# Mutating a nanobody against a Chloroflexota host attachment protein

The binder covered a strand of the host attachment protein from Chloroflexota, the loop leading into it and parts of the neighbouring helices. This surface offered exposed backbone, small hydrophobic patches and several glutamates.

Target sequence: MTNNIGLWIDRKKAILVIQGKQGEEIQKIESGVERRIADRGTSHARSRYSAEHQQGDDQLDKKFTEQLNKFYDKVIAQLRRTEAVLIFGPGEAKSELEKRIAHGKVKVQIVGVETADKMTERQIATKVRNHFNKSIH

Starting nanobody (VHH): QVQLQESGGGLVQAGGSLRLSCAASGNLSRFNSLGWYRQAPGKEREFVAGIYRDLTNYADSVKGRFTISRDNAKNTVYLQMNSLKPEDTAVYYCAAHSQSERALYWGQGTQVTVSS

A model of the two together, with the target as the first chain:
Amino acid sequence: MTNNIGLWIDRKKAILVIQGKQGEEIQKIESGVERRIADRGTSHARSRYSAEHQQGDDQLDKKFTEQLNKFYDKVIAQLRRTEAVLIFGPGEAKSELEKRIAHGKVKVQIVGVETADKMTERQIATKVRNHFNKSIH
Amino acid sequence: QVQLQESGGGLVQAGGSLRLSCAASGNLSRFNSLGWYRQAPGKEREFVAGIYRDLTNYADSVKGRFTISRDNAKNTVYLQMNSLKPEDTAVYYCAAHSQSERALYWGQGTQVTVSS
């Protein structure tokens, strides 16, 4: 059994378009990661803080990384029966997912990793459909 | 304007071997993903084997029997197919993905027929 998957991903969510024999399915996976981005966005003033604030930020970074990796593992679990995946998105998540797939045990061919801006679900589905279902002449 | 051209298909008896070639117009280094797919009559196209950077992957049905490789100097991707079975009968397509062009390119296909 073979499915193609295209997915749009950032550090907050992944939107998977699963194309199989029974048609197209869209699945959403939320990361649940919230605090690191807010801290990073306002952390300019943090450099003036005490060493105690630095220790707290180190623990937040470790927890953030653990949460992101759990999120990526949820996405990878959906690739278990998939032989080919297209990955796209605006930031670093696409590269982080790519590296985690490469070091894991799930057998999936990455057909591409592409930079893409914010997209609606309809735009994501259209991109994946066009990528895998284009006529070949 | 990328062109991919497969060759090396044909008729072969079960247990035999074939080597498919896919010649690319231009430099293979522009592609970050190279692969082989196949389509049997009345079936959907399916993944066979692929290279993404240094990672090779194979469909379970061909693992241990098929080997994908590339020769960047010749701009050619290969599929060595050993221990062929009638189930391997299909049109085999080469595919290449360019990240800079955000496009997946396909060859025209080459027929492989494995007789029992």

All structures and binding effects described here were computed, and none was measured. Numbering runs sequentially along each chain rather than following an antibody scheme.

In the starting model, binder Ser33 in CDR1 lay against target Gln109, Ile110 and Val111. CDR2 reached target Glu98 and Ala102, while CDR3 followed target Val111 to Glu114 and touched His131.

## Round 1: p.Ser33Asn/p.Ala59Met/p.Ala103Lys

These mutations made the modelled interaction much weaker than in the starting design. Binder Ser33 had hydrogen-bonded to target Gln109 and the Ile110 backbone and rested against Val111, whereas both alanines were peripheral. The variant could not be placed reliably. Asparagine may have been too large for the serine's niche, although its effect was not isolated.

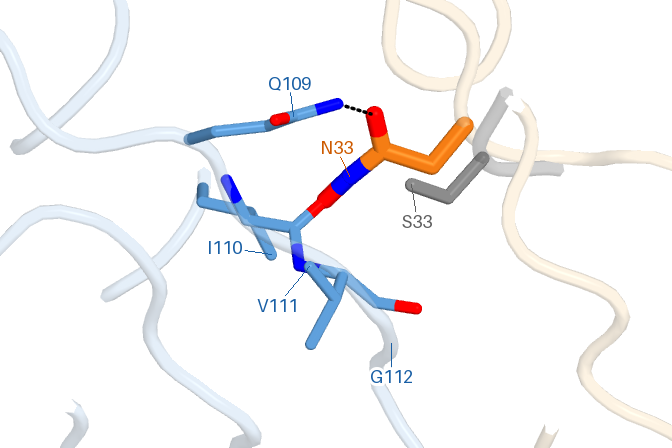
The p.Ser33Asn site, with the old side chain gray, the new one orange and target Gln109 to Gly112 blue. Dashes in these pictures mark polar contacts in a single prediction; the description keeps to bonds found in a majority of the models.

## Round 2: p.Ser33Asp/p.Tyr52Thr/p.Arg102Lys

The modelled interaction weakened sharply, leaving no dependable pose. Binder Tyr52 in CDR2 had hydrogen-bonded to target Glu98 and leaned on Ile110, and binder Arg102 in CDR3 had touched target Glu114. Threonine probably lacked the ring's reach, while Asp33 would have brought a negative charge close to the target backbone.

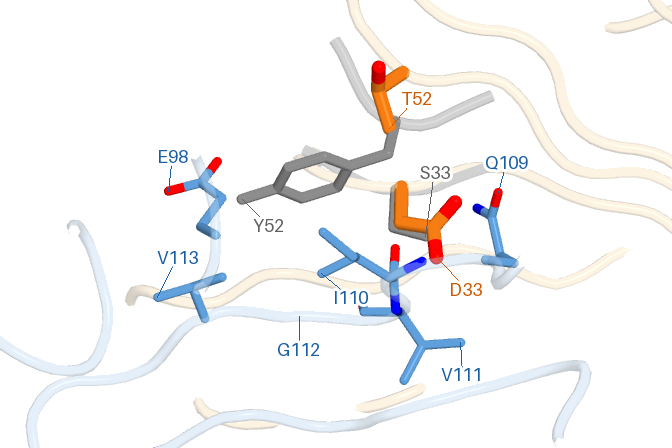
p.Ser33Asp/p.Tyr52Thr laid onto the earlier pose, beside target Glu98 and Gln109 to Val113.

## Round 3: p.Tyr52Asn/p.Ala59Leu/p.Leu104Lys

A much weaker modelled interaction followed. The binder gave up its aromatic ring at 52, and Leu104, which had rested on target His131, became charged. Lost hydrophobic contact was a plausible cause, but no trustworthy pose emerged to check this.

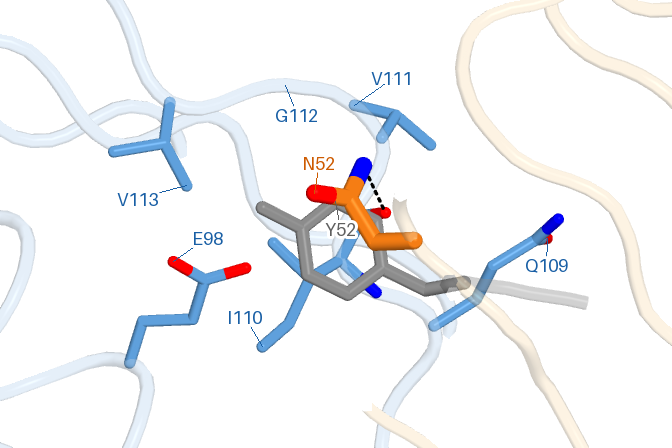
p.Tyr52Asn with target Glu98 and Gln109 to Val113.

## Round 4: p.Leu34Phe/p.Asn57Thr/p.His97Asp

The modelled interaction was essentially unchanged, and the start remained the running best. The binder adopted a different pose, in which Phe34 had no consistent partner. Binder Asn57 had bonded to the target Val108 backbone, whereas Thr57 touched Val111. Binder His97 had bonded to target Glu114 and the Val111 backbone, whereas Asp97 bonded to Thr115. The new contacts apparently balanced those lost.

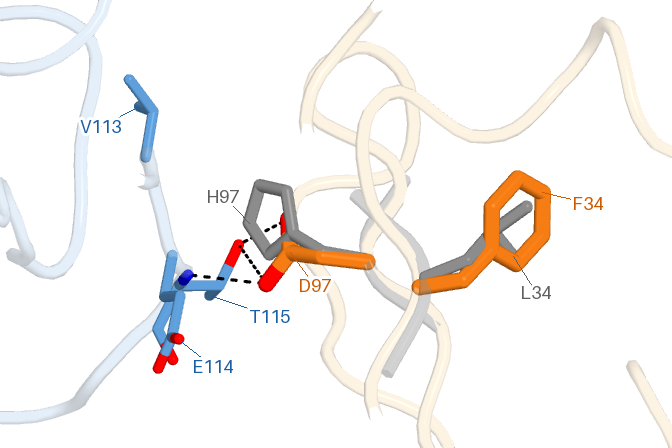
p.Leu34Phe/p.His97Asp, with the old binder laid onto the new pose near target Val113, Glu114 and Thr115.

## Round 5: p.Ile51Arg/p.Arg53Tyr/p.Asn57Phe

This CDR2 combination greatly weakened the modelled interaction, and the binder's position became uncertain. Tyrosine could not reproduce the salt bridge from binder Arg53 to target Glu98. The larger residues at 51 and 57 may also have disturbed hydrogen bonds to target Gln109 and Val108.

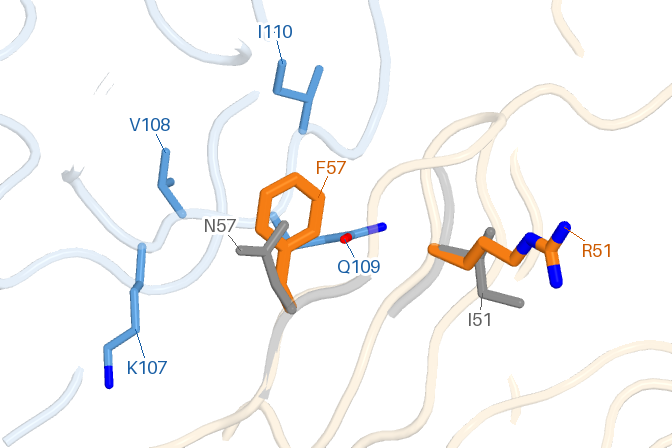
p.Ile51Arg/p.Asn57Phe superimposed on the earlier pose, with target Lys107 to Ile110.

## Round 6: p.Ser33Thr/p.Ile51Val/p.Leu104Thr

The modelled interaction became far weaker, with no credible placement. Threonine kept a hydroxyl at binder position 33, but its extra methyl may have crowded the target loop. Shortening binder Ile51, whose backbone had bonded to target Gln109, or Leu104 could also have contributed.

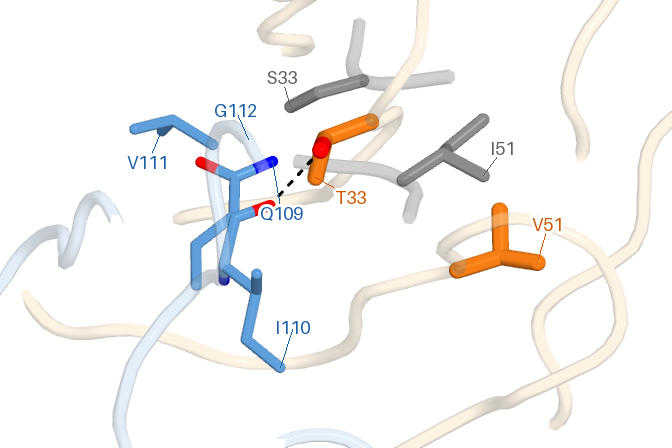
p.Ser33Thr/p.Ile51Val beside target Gln109 to Gly112.

## Round 7: p.Leu34Val/p.Leu55Tyr/p.His97Tyr

The modelled interaction grew stronger, and this variant became the running best. In a shifted pose, binder Tyr97 lay against target Leu86, Val111 and His131 and hydrogen-bonded to His131, replacing the histidine's bonds along the strand. A larger ring with a polar tip plausibly suited this partly hydrophobic patch.

The backbone of binder Val34 bonded to target Gln109, and Tyr55 kept the leucine's contact with target Ala102. In the binder framework, Tyr37 engaged target Glu83 as Phe47 left it, while binder Gln99 lost target Val113. No single mutation could be credited.

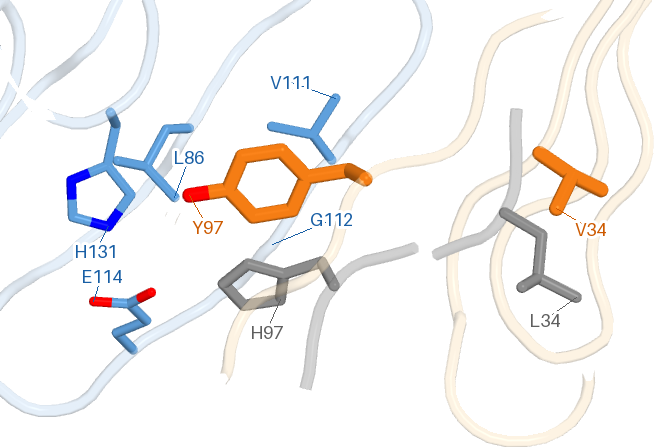
p.Leu34Val/p.His97Tyr with target Leu86, Val111, Glu114 and His131.

## Round 8: p.Gly50Ser/p.Asn57Ile/p.Arg102Glu

Together these strengthened the modelled interaction, and all were carried forward. Binder Ser50 met target Gln109, which glycine had only grazed. Binder Ile57 kept the asparagine's contact with target Lys107 and added Ala102, a natural partner for a nonpolar side chain. Binder Glu102 touched target His131 just as arginine had, so the contacts showed no clear role for the charge reversal. Target Gln109 gained a hydrogen bond from binder Tyr37 and lost the one from Val34.

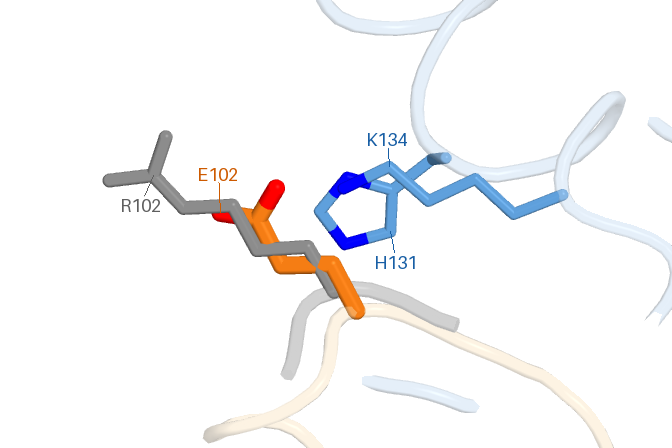
p.Arg102Glu near target His131 and Lys134.

## Round 9: p.Ser33Thr/p.Glu102Arg

The pair left the modelled interaction much weaker than in the running best, without a reliable pose. Since earlier designs had accommodated Arg102, suspicion fell mainly on Thr33, whose branch may have obstructed hydrogen bonding to target Gln109 and Ile110.

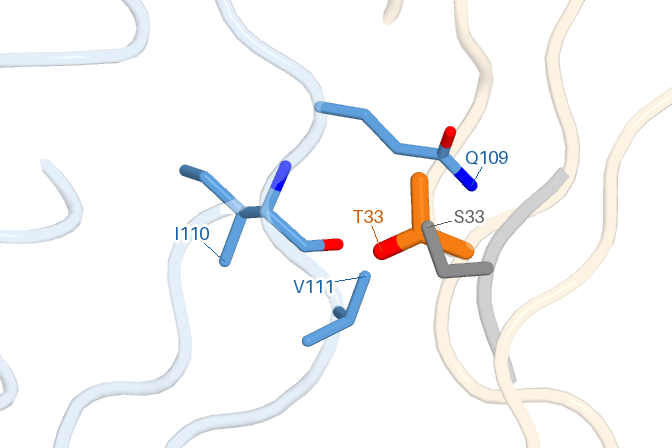
p.Ser33Thr laid onto the earlier pose beside target Gln109, Ile110 and Val111.

## Round 10: p.Ile57Leu/p.Tyr97Thr/p.Gln99His

Here the modelled interaction weakened greatly, and the binding geometry was unresolved. Binder Thr97 was probably too short to span target Val111 and His131. Leucine also altered the shape facing target Ala102 and Lys107, while binder Gln99 had no persistent contact to lose.

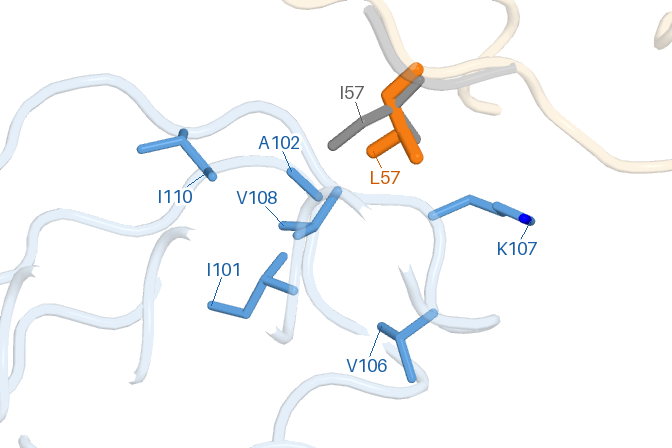
p.Ile57Leu overlaid on the earlier pose, with target Ala102, Lys107 and their neighbours.

## Round 11: p.Thr56Ile/p.Gln99Ser

A stronger modelled interaction made this variant the running best. Binder Ile56 made no lasting target contact, and Ser99 only brushed target Glu114, so both were peripheral like their predecessors. Elsewhere, binder Ala103 gained contact with target Lys134. These small differences did not clearly explain the gain.

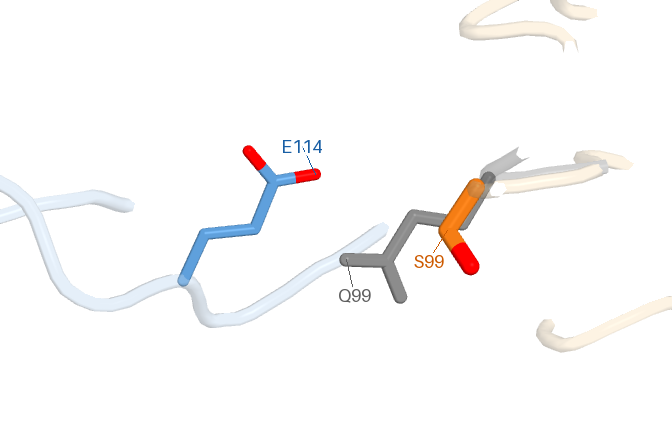
p.Gln99Ser beside target Glu114.

## Round 12: p.Ser50His/p.Ile57Asp/p.Glu102Thr

The modelled interaction was far weaker, and no convincing pose remained. Histidine may have overfilled the space between binder position 50 and target Gln109. Asp57 put a charge where isoleucine had met target Ala102, and nearby Lys107 apparently could not compensate. The effect of Thr102 could not be separated.

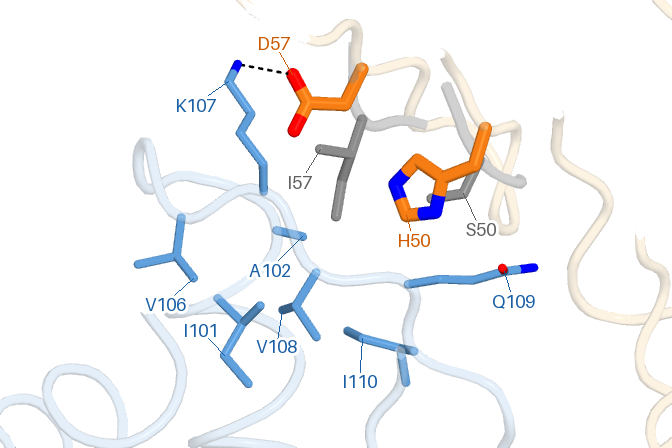
p.Ser50His/p.Ile57Asp with target Ile101, Ala102 and Val106 to Ile110.

## Round 13: p.Tyr52Phe/p.Tyr55Arg/p.Glu102Gly

The modelled interaction held roughly steady, so the mutations were not kept. Binder Phe52 still covered target Ile110 to Val113, but lacked the tyrosine's bond to the Val113 backbone and its Glu98 contact. Binder Arg55 formed a salt bridge with target Glu98, and Gly102 bonded backbone to backbone with target Asn133. These gains may have offset the losses, which included binder Tyr37's hold on target Glu83.

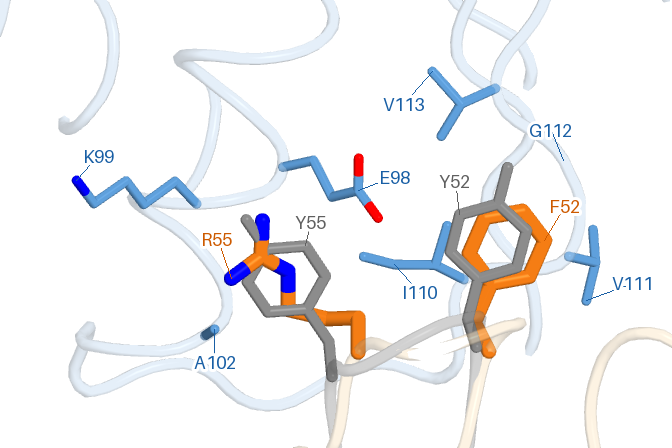
p.Tyr52Phe/p.Tyr55Arg with target Glu98, Lys99, Ala102 and Ile110 to Val113.

## Round 14: p.Tyr52Phe/p.Ile56Thr/p.Glu102Arg

This set weakened the modelled interaction, though a pose persisted. Binder Phe52 preserved the ring's packing but lost the bond to target Val113. Binder Thr56 had no regular partner, and Arg102 still touched target His131. The salt bridge from binder Asp60 to target Lys107 disappeared, as did bonds from binder Ala95 and Tyr97 to target Gln109 and Glu114, respectively. Accumulated polar losses were a likely explanation.

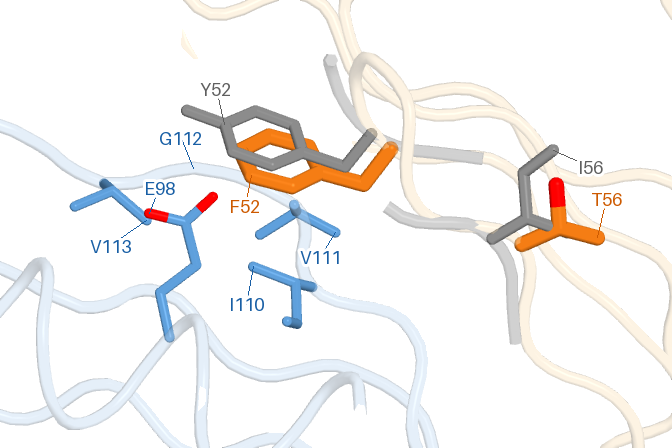
p.Tyr52Phe/p.Ile56Thr with target Glu98 and Ile110 to Val113.

## Round 15: p.Tyr52Leu/p.Arg53Asn/p.Leu104Tyr

The result was a much weaker modelled interaction with no secure placement. The binder lost both the flat ring against the target strand and the charge paired with target Glu98. Tyrosine may also have fitted poorly where binder Leu104 had by now settled against target Phe132.

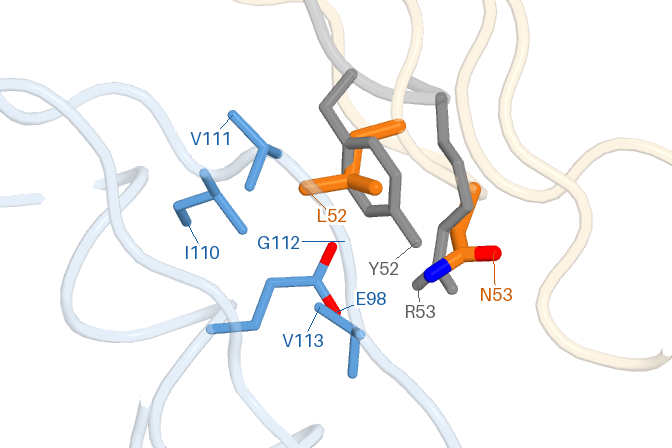
p.Tyr52Leu/p.Arg53Asn near target Glu98 and Ile110 to Val113.

## Round 16: p.Gly35Leu/p.Ser50Asn/p.Tyr105Ile

With these mutations the modelled interaction weakened severely, leaving the pose undetermined. Binder Gly35 and Ser50 had both bordered target Gln109, so enlarging them may have crowded it. Binder Tyr105 had only skimmed target Ser135.

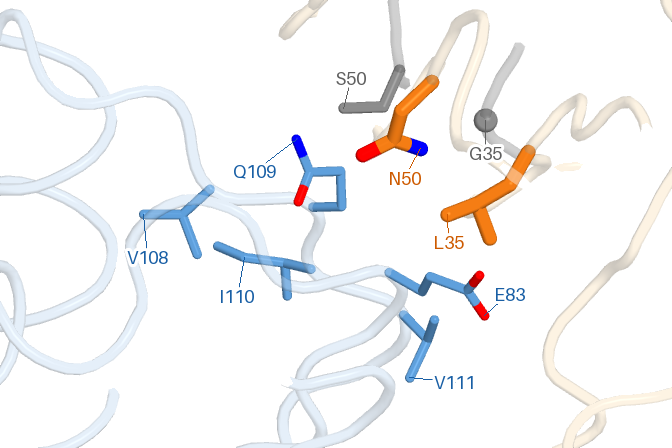
p.Gly35Leu/p.Ser50Asn with target Glu83 and Val108 to Val111.

## Round 17: p.Tyr52Gly/p.Arg53His/p.Tyr58Leu

The modelled interaction came out far weaker, and the complex had no well-defined arrangement. Glycine removed the side chain at binder position 52, and histidine, shorter and mostly neutral, was probably a poor replacement for Arg53 opposite target Glu98. Binder Tyr58 had made only marginal contact with target Lys107.

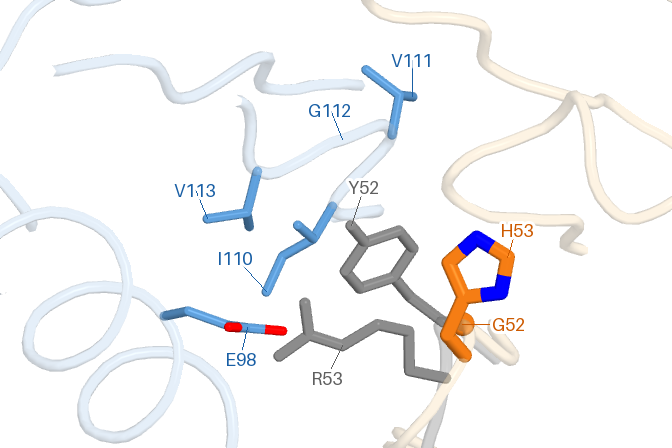
p.Tyr52Gly/p.Arg53His laid onto the earlier pose, with target Glu98 and Ile110 to Val113.

## The resulting design

The best design came from round 11 and carried p.Leu34Val/p.Gly50Ser/p.Leu55Tyr/p.Thr56Ile/p.Asn57Ile/p.His97Tyr/p.Gln99Ser/p.Arg102Glu. Its modelled interaction was much stronger than that of the start, although the interface was predicted with only moderate confidence.

Final sequence: QVQLQESGGGLVQAGGSLRLSCAASGNLSRFNSVGWYRQAPGKEREFVASIYRDYIIYADSVKGRFTISRDNAKNTVYLQMNSLKPEDTAVYYCAAYSSSEEALYWGQGTQVTVSS

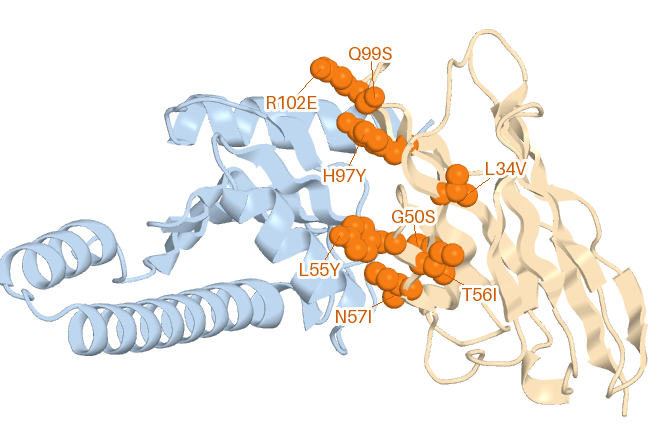
The final complex, with the target pale blue, the binder pale orange and side chains that differ from the start as orange spheres.

## What this target wants from a binder

Because mutations came in groups, preferences at single positions remained inferences. The predictions favored small binder residues around target Gln109, namely Ser33, Gly35 and Ser50. They also favored two aromatic side chains, binder Tyr52 along target Ile110 to Val113 and binder Tyr97 between target Val111 and His131, each combining packing with hydrogen bonding.

Around this centre, the favored binder paired Arg53 with target Glu98 and set hydrophobic Ile57 and Leu104 against target Ala102 and Phe132, respectively. Its framework contributed too, with Tyr37 and Arg45 at target Glu83, and Phe47 and Asp60 at target Lys107. Binder positions 55 and 102 accommodated more varied chemistry.

The predictions disfavored combinations that replaced Ser33, even with threonine, removed the ring at 52 or the arginine at 53, added bulk around target Gln109, or exchanged Leu104 for a more polar residue.